The site on this MarR family DNA-binding transcriptional regulator from Bacteroidota posed a problem of mixed chemistry. Its largely helical surface set leucine, isoleucine, valine and methionine among charged and polar side chains, so a binder had to cover greasy patches while accommodating their polar neighbours. The starting design was an 84-residue helical minibinder. All complex structures were predicted, and all effects on binding were computed from them rather than measured.

Target sequence: MKSNEFTIDYHLRSTWLAVQKMFNEQAAQFNSTMVMGFTLLSIDPKSGTPSTSLGPKMGIEPTSLSRTLKNLEERGLIARKPNPEDGRSVLIILTDEGLKMRDVSKQVVLKFNEAINEKITAEEMSIFLKVIQKVNSITSDKKLFNKNKEPQF

Starting binder: MTIEEMAEAVYDYGKELLERNPNPETINPYSLASRAKKEGKIIEEAGPDDNIEEKKEILRNLLEFFFEELTPSQREEFEETYGN

This is the structural model for those sequences.
Amino acid sequence: MKSNEFTIDYHLRSTWLAVQKMFNEQAAQFNSTMVMGFTLLSIDPKSGTPSTSLGPKMGIEPTSLSRTLKNLEERGLIARKPNPEDGRSVLIILTDEGLKMRDVSKQVVLKFNEAINEKITAEEMSIFLKVIQKVNSITSDKKLFNKNKEPQF
Amino acid sequence: MTIEEMAEAVYDYGKELLERNPNPETINPYSLASRAKKEGKIIEEAGPDDNIEEKKEILRNLLEFFFEELTPSQREEFEETYGN
């Protein structure tokens, strides 16, 4: 029997890819993608958001964000305006259609998490969150791969 | 404040945050708050013969995760609005 290495990173990636597939299938019904929906959700519905703030907020590369914003603008979901507080950045504003699609994106994410709440017990979720918290702590541990520690004063 | 009352306050605040600006950073704490409210209701409606101490511990853990998802500013706002 061929066995695969069952590691935490394999399972996290595998499950996230399944979640992405599900979100993209739902977004396709509205001629959209998960990334477009997430981008719309990251834009303040009242005041808009500076384009320079979106990349860090979403944890994606500037070139991927630039392509996504271009697609959203071509679709009439966003507009770009001069930022009155910084003339060198642009303010990303939701159009009326952008607001509608943002709400669709919100409902899709909420519906998925409602189903999770129905199928996964509070005990299971509590344990899962504790495990994820421990994994996050390990990824932040500078000592994990560094044999030469920083000097102390 | 009972743990059931805390779960209701947490739900009200999570819902408020979501309605101000629905995004992944407000959807996540709202989802935790919604689950906490459900657990609080189970505890509140429990009969005298039910053992609810394990359920209270699970609810306490969920509430802790909710507060960890808040920013320092949001934690301060919660305390000012629902504290005392």

The first round set P24L against the starting design, and the two were predicted to bind about equally. Binder Pro24, in helix 2, had rested against target Leu41, whereas leucine reached target Phe38. Trading one nonpolar contact for another apparently gained nothing, and the starting design remained the incumbent.

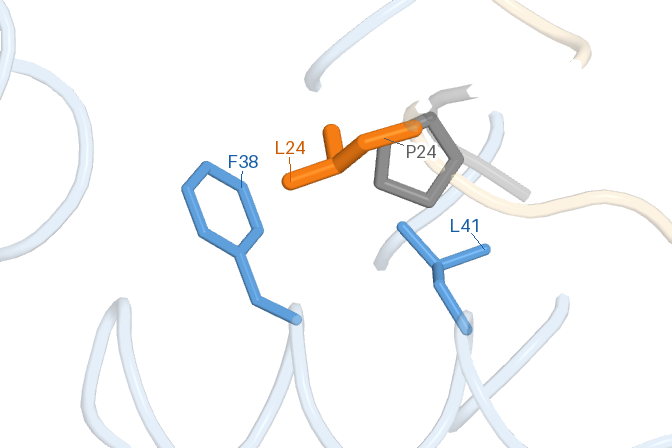
P24L beside target Phe38 and Leu41, with the old side chain gray, the new one orange and target residues blue. Each close-up shows one of several predicted models, with close polar atoms joined by dashes; the text follows the consensus of the predictions, so the two can differ.

R20W+N23S came next and was, by prediction, a worse binder. Binder Arg20 in helix 1 had no steady target contact, and loop residue Asn23 only grazed target Leu41 and Arg102, yet the variant could not be placed confidently on the target. Those sparse contacts did not explain the loss.

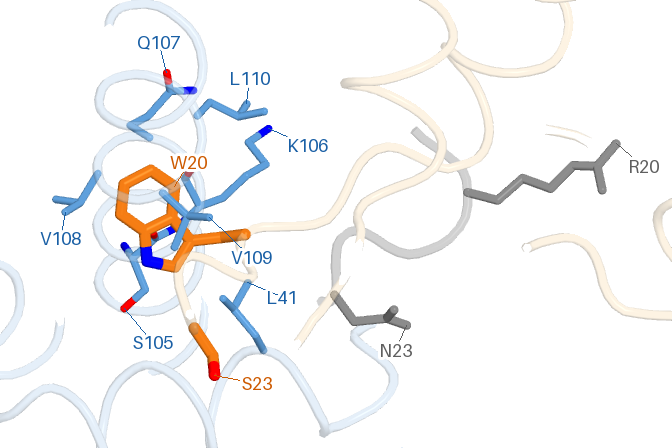
R20W+N23S laid onto the earlier pose, near target Leu41 and Ser105 through Leu110.

N21M+I58E weakened predicted binding greatly. Binder Asn21, in the loop, had hydrogen-bonded to target Arg102, while Ile58 in helix 3 lay against target Ala122 and Glu123. No reliable complex emerged. Methionine lacks the amide for that hydrogen bond, and glutamate would face a like charge, so either substitution could have been responsible.

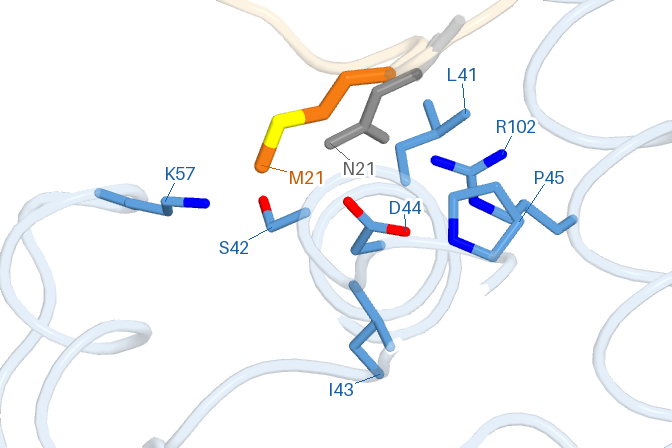
N21M with target Leu41 through Pro45, Lys57 and Arg102.

Compared with the incumbent, the N61D variant was predicted to bind more tightly. Binder Asn61 in helix 3 had hydrogen-bonded to target Ser126 and leaned on Lys130. Aspartate kept the hydrogen bond and formed a salt bridge with the lysine, while binder Arg35 rearranged its contacts around target Asn117 and Thr121. The likely benefit was a complementary charge added with almost no change in shape. N61D was carried forward.

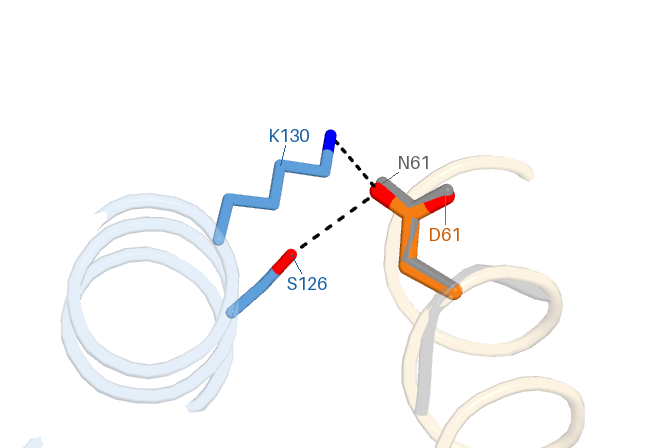
N61D with target Ser126 and Lys130.

D61Y, made on this new incumbent, was modelled as a far worse binder. It removed the carboxylate that had engaged target Ser126 and Lys130, and the binding arrangement became uncertain. Lost charge seemed only part of the explanation, since neutral asparagine had been tolerated; the bulky ring probably fitted poorly too.

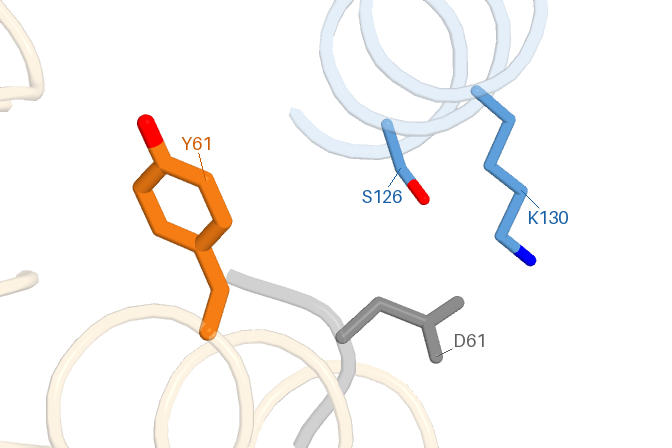
D61Y laid onto the earlier pose beside target Ser126 and Lys130.

N21R+P22D reduced computed binding. Binder Arg21 gave up the hydrogen bond to target Arg102 for a salt bridge with Asp44 and contact with Pro45, and binder Pro24 gained contact with target Ser42. However, binder Pro22 had made a backbone hydrogen bond to target Arg102 and nestled against Arg102 and Lys106, whereas aspartate held no steady contact. The new salt bridge apparently could not offset those losses, which may have included proline's stiffening of the loop.

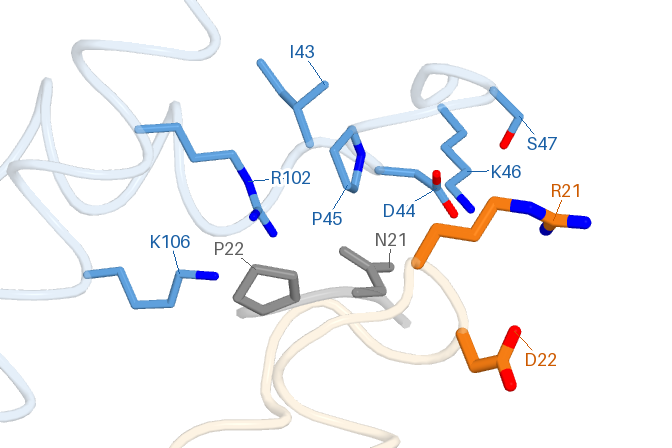
N21R+P22D with target Asp44, Pro45, Arg102 and Lys106.

Against the incumbent, the F65M variant was expected to bind far more weakly. Binder Phe65 in helix 3 had packed against target Leu129, Lys130 and Gln133, and methionine yielded no dependable pose. Hydrophobicity alone seemed insufficient here, perhaps because a flexible chain could not reproduce the ring's broad, rigid face.

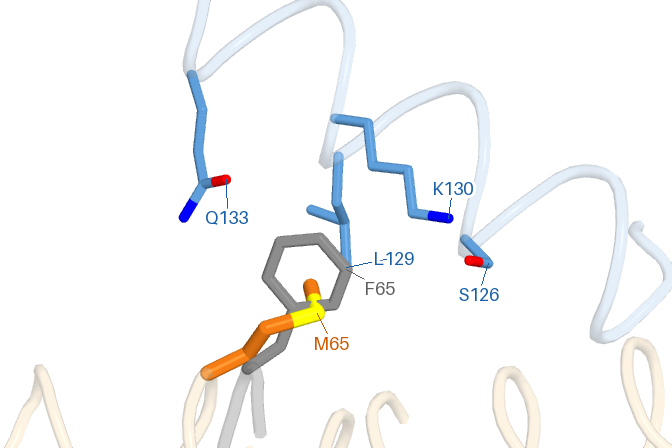
F65M laid onto the earlier pose among target Ser126, Leu129, Lys130 and Gln133.

N21Y+I27W was predicted to be a much poorer binder. Binder Asn21 had supplied its hydrogen bond to target Arg102, and Ile27 in helix 2 had touched target Val109. With large aromatics at both positions, the complex could not be modelled confidently. Crowding was plausible, but the round did not separate the substitutions.

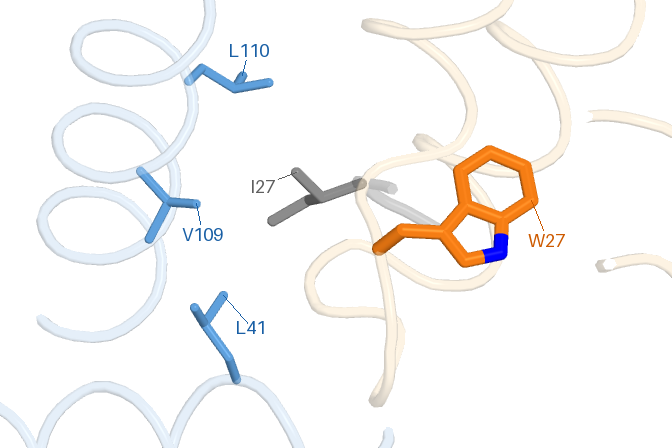
I27W laid onto the earlier pose near target Leu41, Val109 and Leu110.

E68W weakened modelled binding. Binder Glu68 in helix 3 had hydrogen-bonded to target Gln133, which tryptophan merely brushed. Elsewhere, binder Pro22 lost its packing against target Arg102, and binder Arg35 shifted its contacts. The glutamine appeared better served by a hydrogen-bond acceptor than by extra nonpolar bulk.

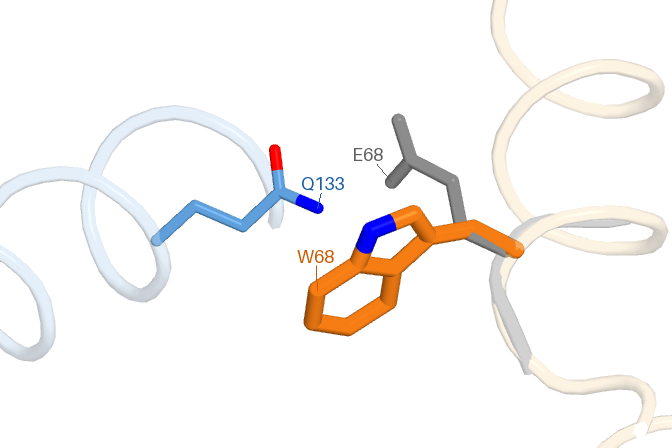
E68W beside target Gln133.

The F65V variant, set against the incumbent, was computed to bind more weakly. Valine retained contact with target Leu129 but no longer reached Lys130 or Gln133. Binder Asp61 and Leu62 gained packing against target Lys130 and Ser126 respectively, seemingly too little to replace the surface the ring had covered.

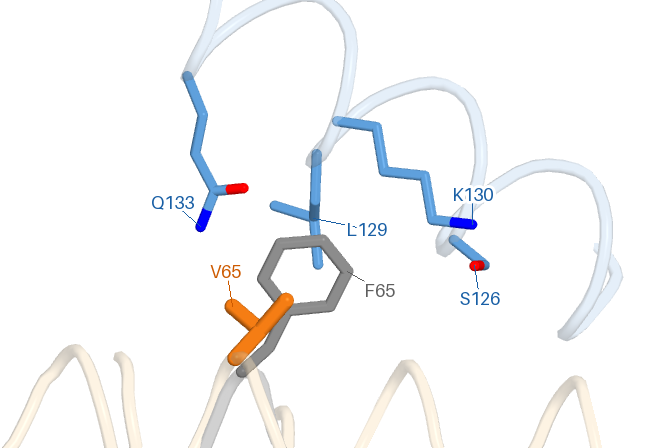
F65V with target Ser126, Leu129, Lys130 and Gln133.

L18N+R35K came out of the prediction as a far worse binder. Binder Leu18 in helix 1 had lain against target Leu110. Binder Arg35 in helix 2 had hydrogen-bonded to the target backbone at Asn117 and Ile120 while touching Thr121 and Ala122. The variant had no trustworthy placement. Asparagine made a nonpolar position polar, and lysine kept arginine's charge without its hydrogen-bonding geometry; either might have mattered.

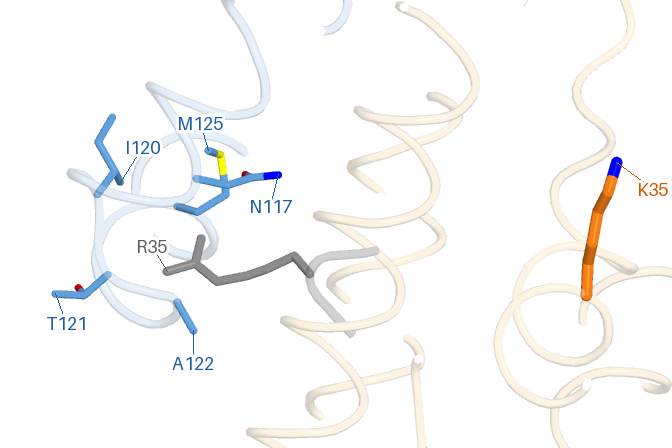
R35K laid onto the earlier pose near target Asn117, Ile120, Thr121, Ala122 and Met125.

F65R sharply weakened predicted binding. No convincing complex remained once the ring against target Leu129, Lys130 and Gln133 was gone. Arginine would have put a positive charge beside a leucine and a lysine, probably suiting neither.

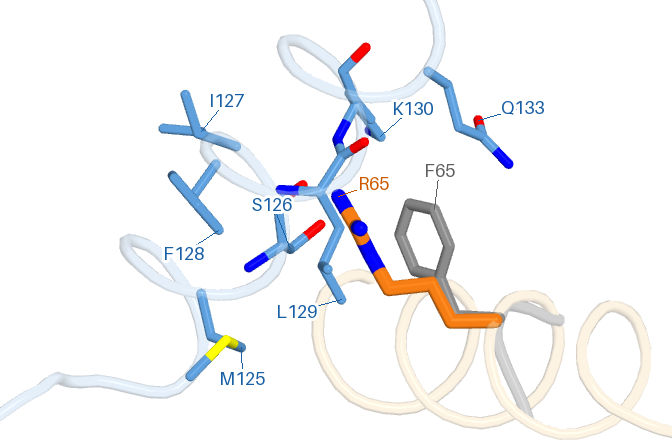
F65R laid onto the earlier pose beside target Met125 through Lys130 and Gln133.

Relative to the incumbent, the F65E variant was also predicted to bind far more weakly. Glutamate might in principle have paired with target Lys130, but its pose was unresolved. The poor showing of both charges suggested that binder position 65 served mainly to cover target Leu129 and the lysine's hydrocarbon stem.

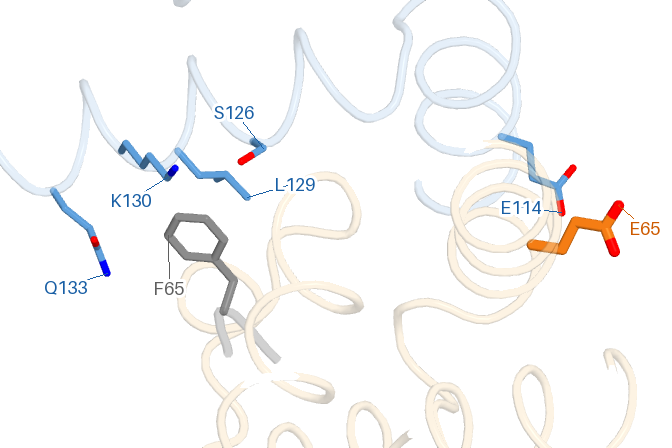
F65E laid onto the earlier pose with target Ser126, Leu129, Lys130 and Gln133.

S31T+R35F, both in helix 2, was modelled as a far better binder. Binder Ser31 had only skimmed target Asn113 and Asn117, whereas threonine packed against Asn113. Binder Phe35 surrendered arginine's backbone hydrogen bonds but spread across target Ile116, Asn117, Ile120, Thr121 and Met125. Binder Lys38 took over the bonds to the backbone of target Asn117 and Ile120.

The ring plausibly suited this hydrophobic patch while the lysine kept its polar rim satisfied, although neither substitution was tested alone. Elsewhere, binder Asp61 lost its hydrogen bond to target Ser126 and gained packing on Lys130, and binder Pro22 lost packing on target Arg102. Both substitutions joined N61D in the incumbent.

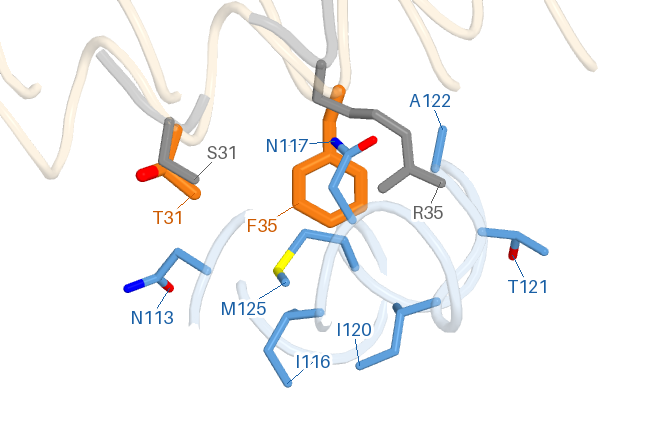
S31T+R35F with target Asn113, Ile116, Asn117, Ile120, Thr121 and Met125.

S34L+F65S lowered expected binding. In helix 2, binder Leu34 turned serine's marginal touch on target Asn117 into packing, and binder Phe35 gained contact with target Ala122. Binder Ser65, however, lost the ring's contacts with target Leu129 and Lys130, and binder Asp61 stopped packing on that lysine. Earlier rounds pointed to the missing ring as the likely cause, leaving the value of S34L unknown.

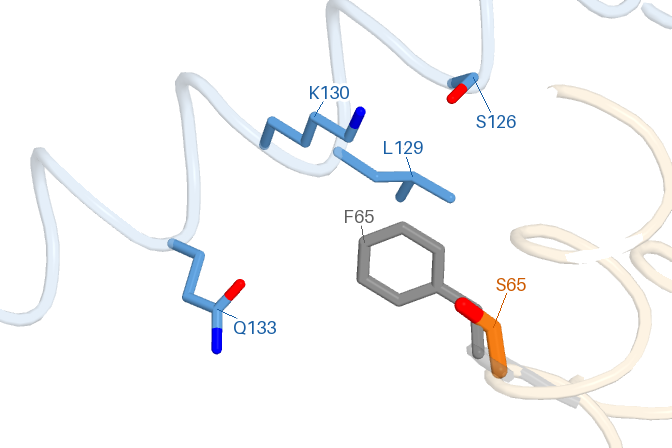
F65S with target Ser126, Leu129, Lys130 and Gln133.

The L18M+I58E variant was predicted to bind more weakly than the incumbent. Binder Met18 preserved leucine's contact with target Leu110. Binder Glu58 lost isoleucine's contact with target Ala122 and sat against the like-charged Glu123, although binder Glu54 no longer lay close to that residue. Repulsion and lost packing at position 58 offered the simplest explanation, but a cost from methionine could not be excluded.

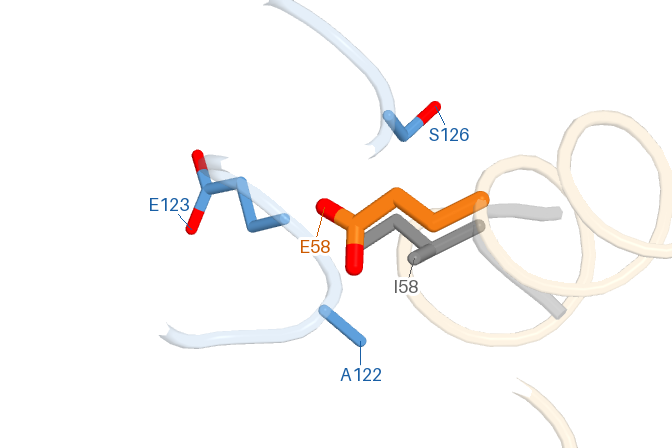
I58E with target Ala122, Glu123 and Ser126.

The best design overall was S31T+R35F+N61D, which had a confidently modelled interface and was predicted to bind far better than the start.

Final binder: MTIEEMAEAVYDYGKELLERNPNPETINPYTLASFAKKEGKIIEEAGPDDNIEEKKEILRDLLEFFFEELTPSQREEFEETYGN

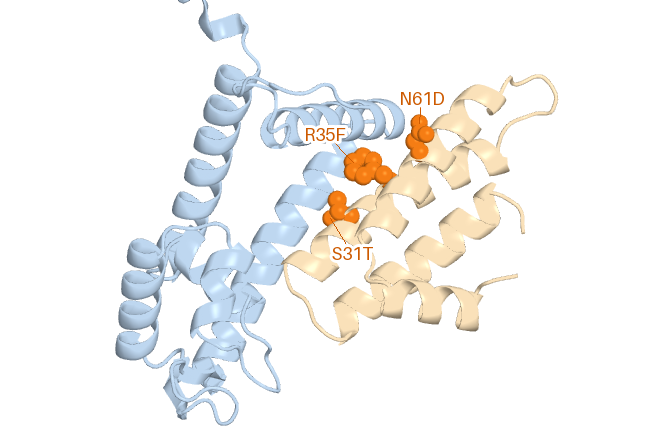
The final complex, with the target pale blue, the binder pale orange and the S31T+R35F+N61D side chains as orange spheres.

The predictions favored aromatic packing bordered by matched polar groups. Binder position 65 needed phenylalanine over target Leu129 and Lys130, as every smaller, flexible or charged replacement fared worse. Binder Phe35 and Thr31 were favored as a pair against the target stretch from Asn113 to Met125, with binder Lys38 bonding to the backbone. Among the polar positions, binder Asp61 suited target Lys130, and Glu68 was preferred to tryptophan, though its hydrogen bond was not among the final contacts.

On the weaker evidence of paired substitutions, the predictions also favored keeping binder Asn21 and Pro22 against target Arg102, and aliphatic side chains at binder positions 18, 27 and 58. They argued against tyrosine at 61, an added acid facing target Glu123, and any loss of the ring at 65.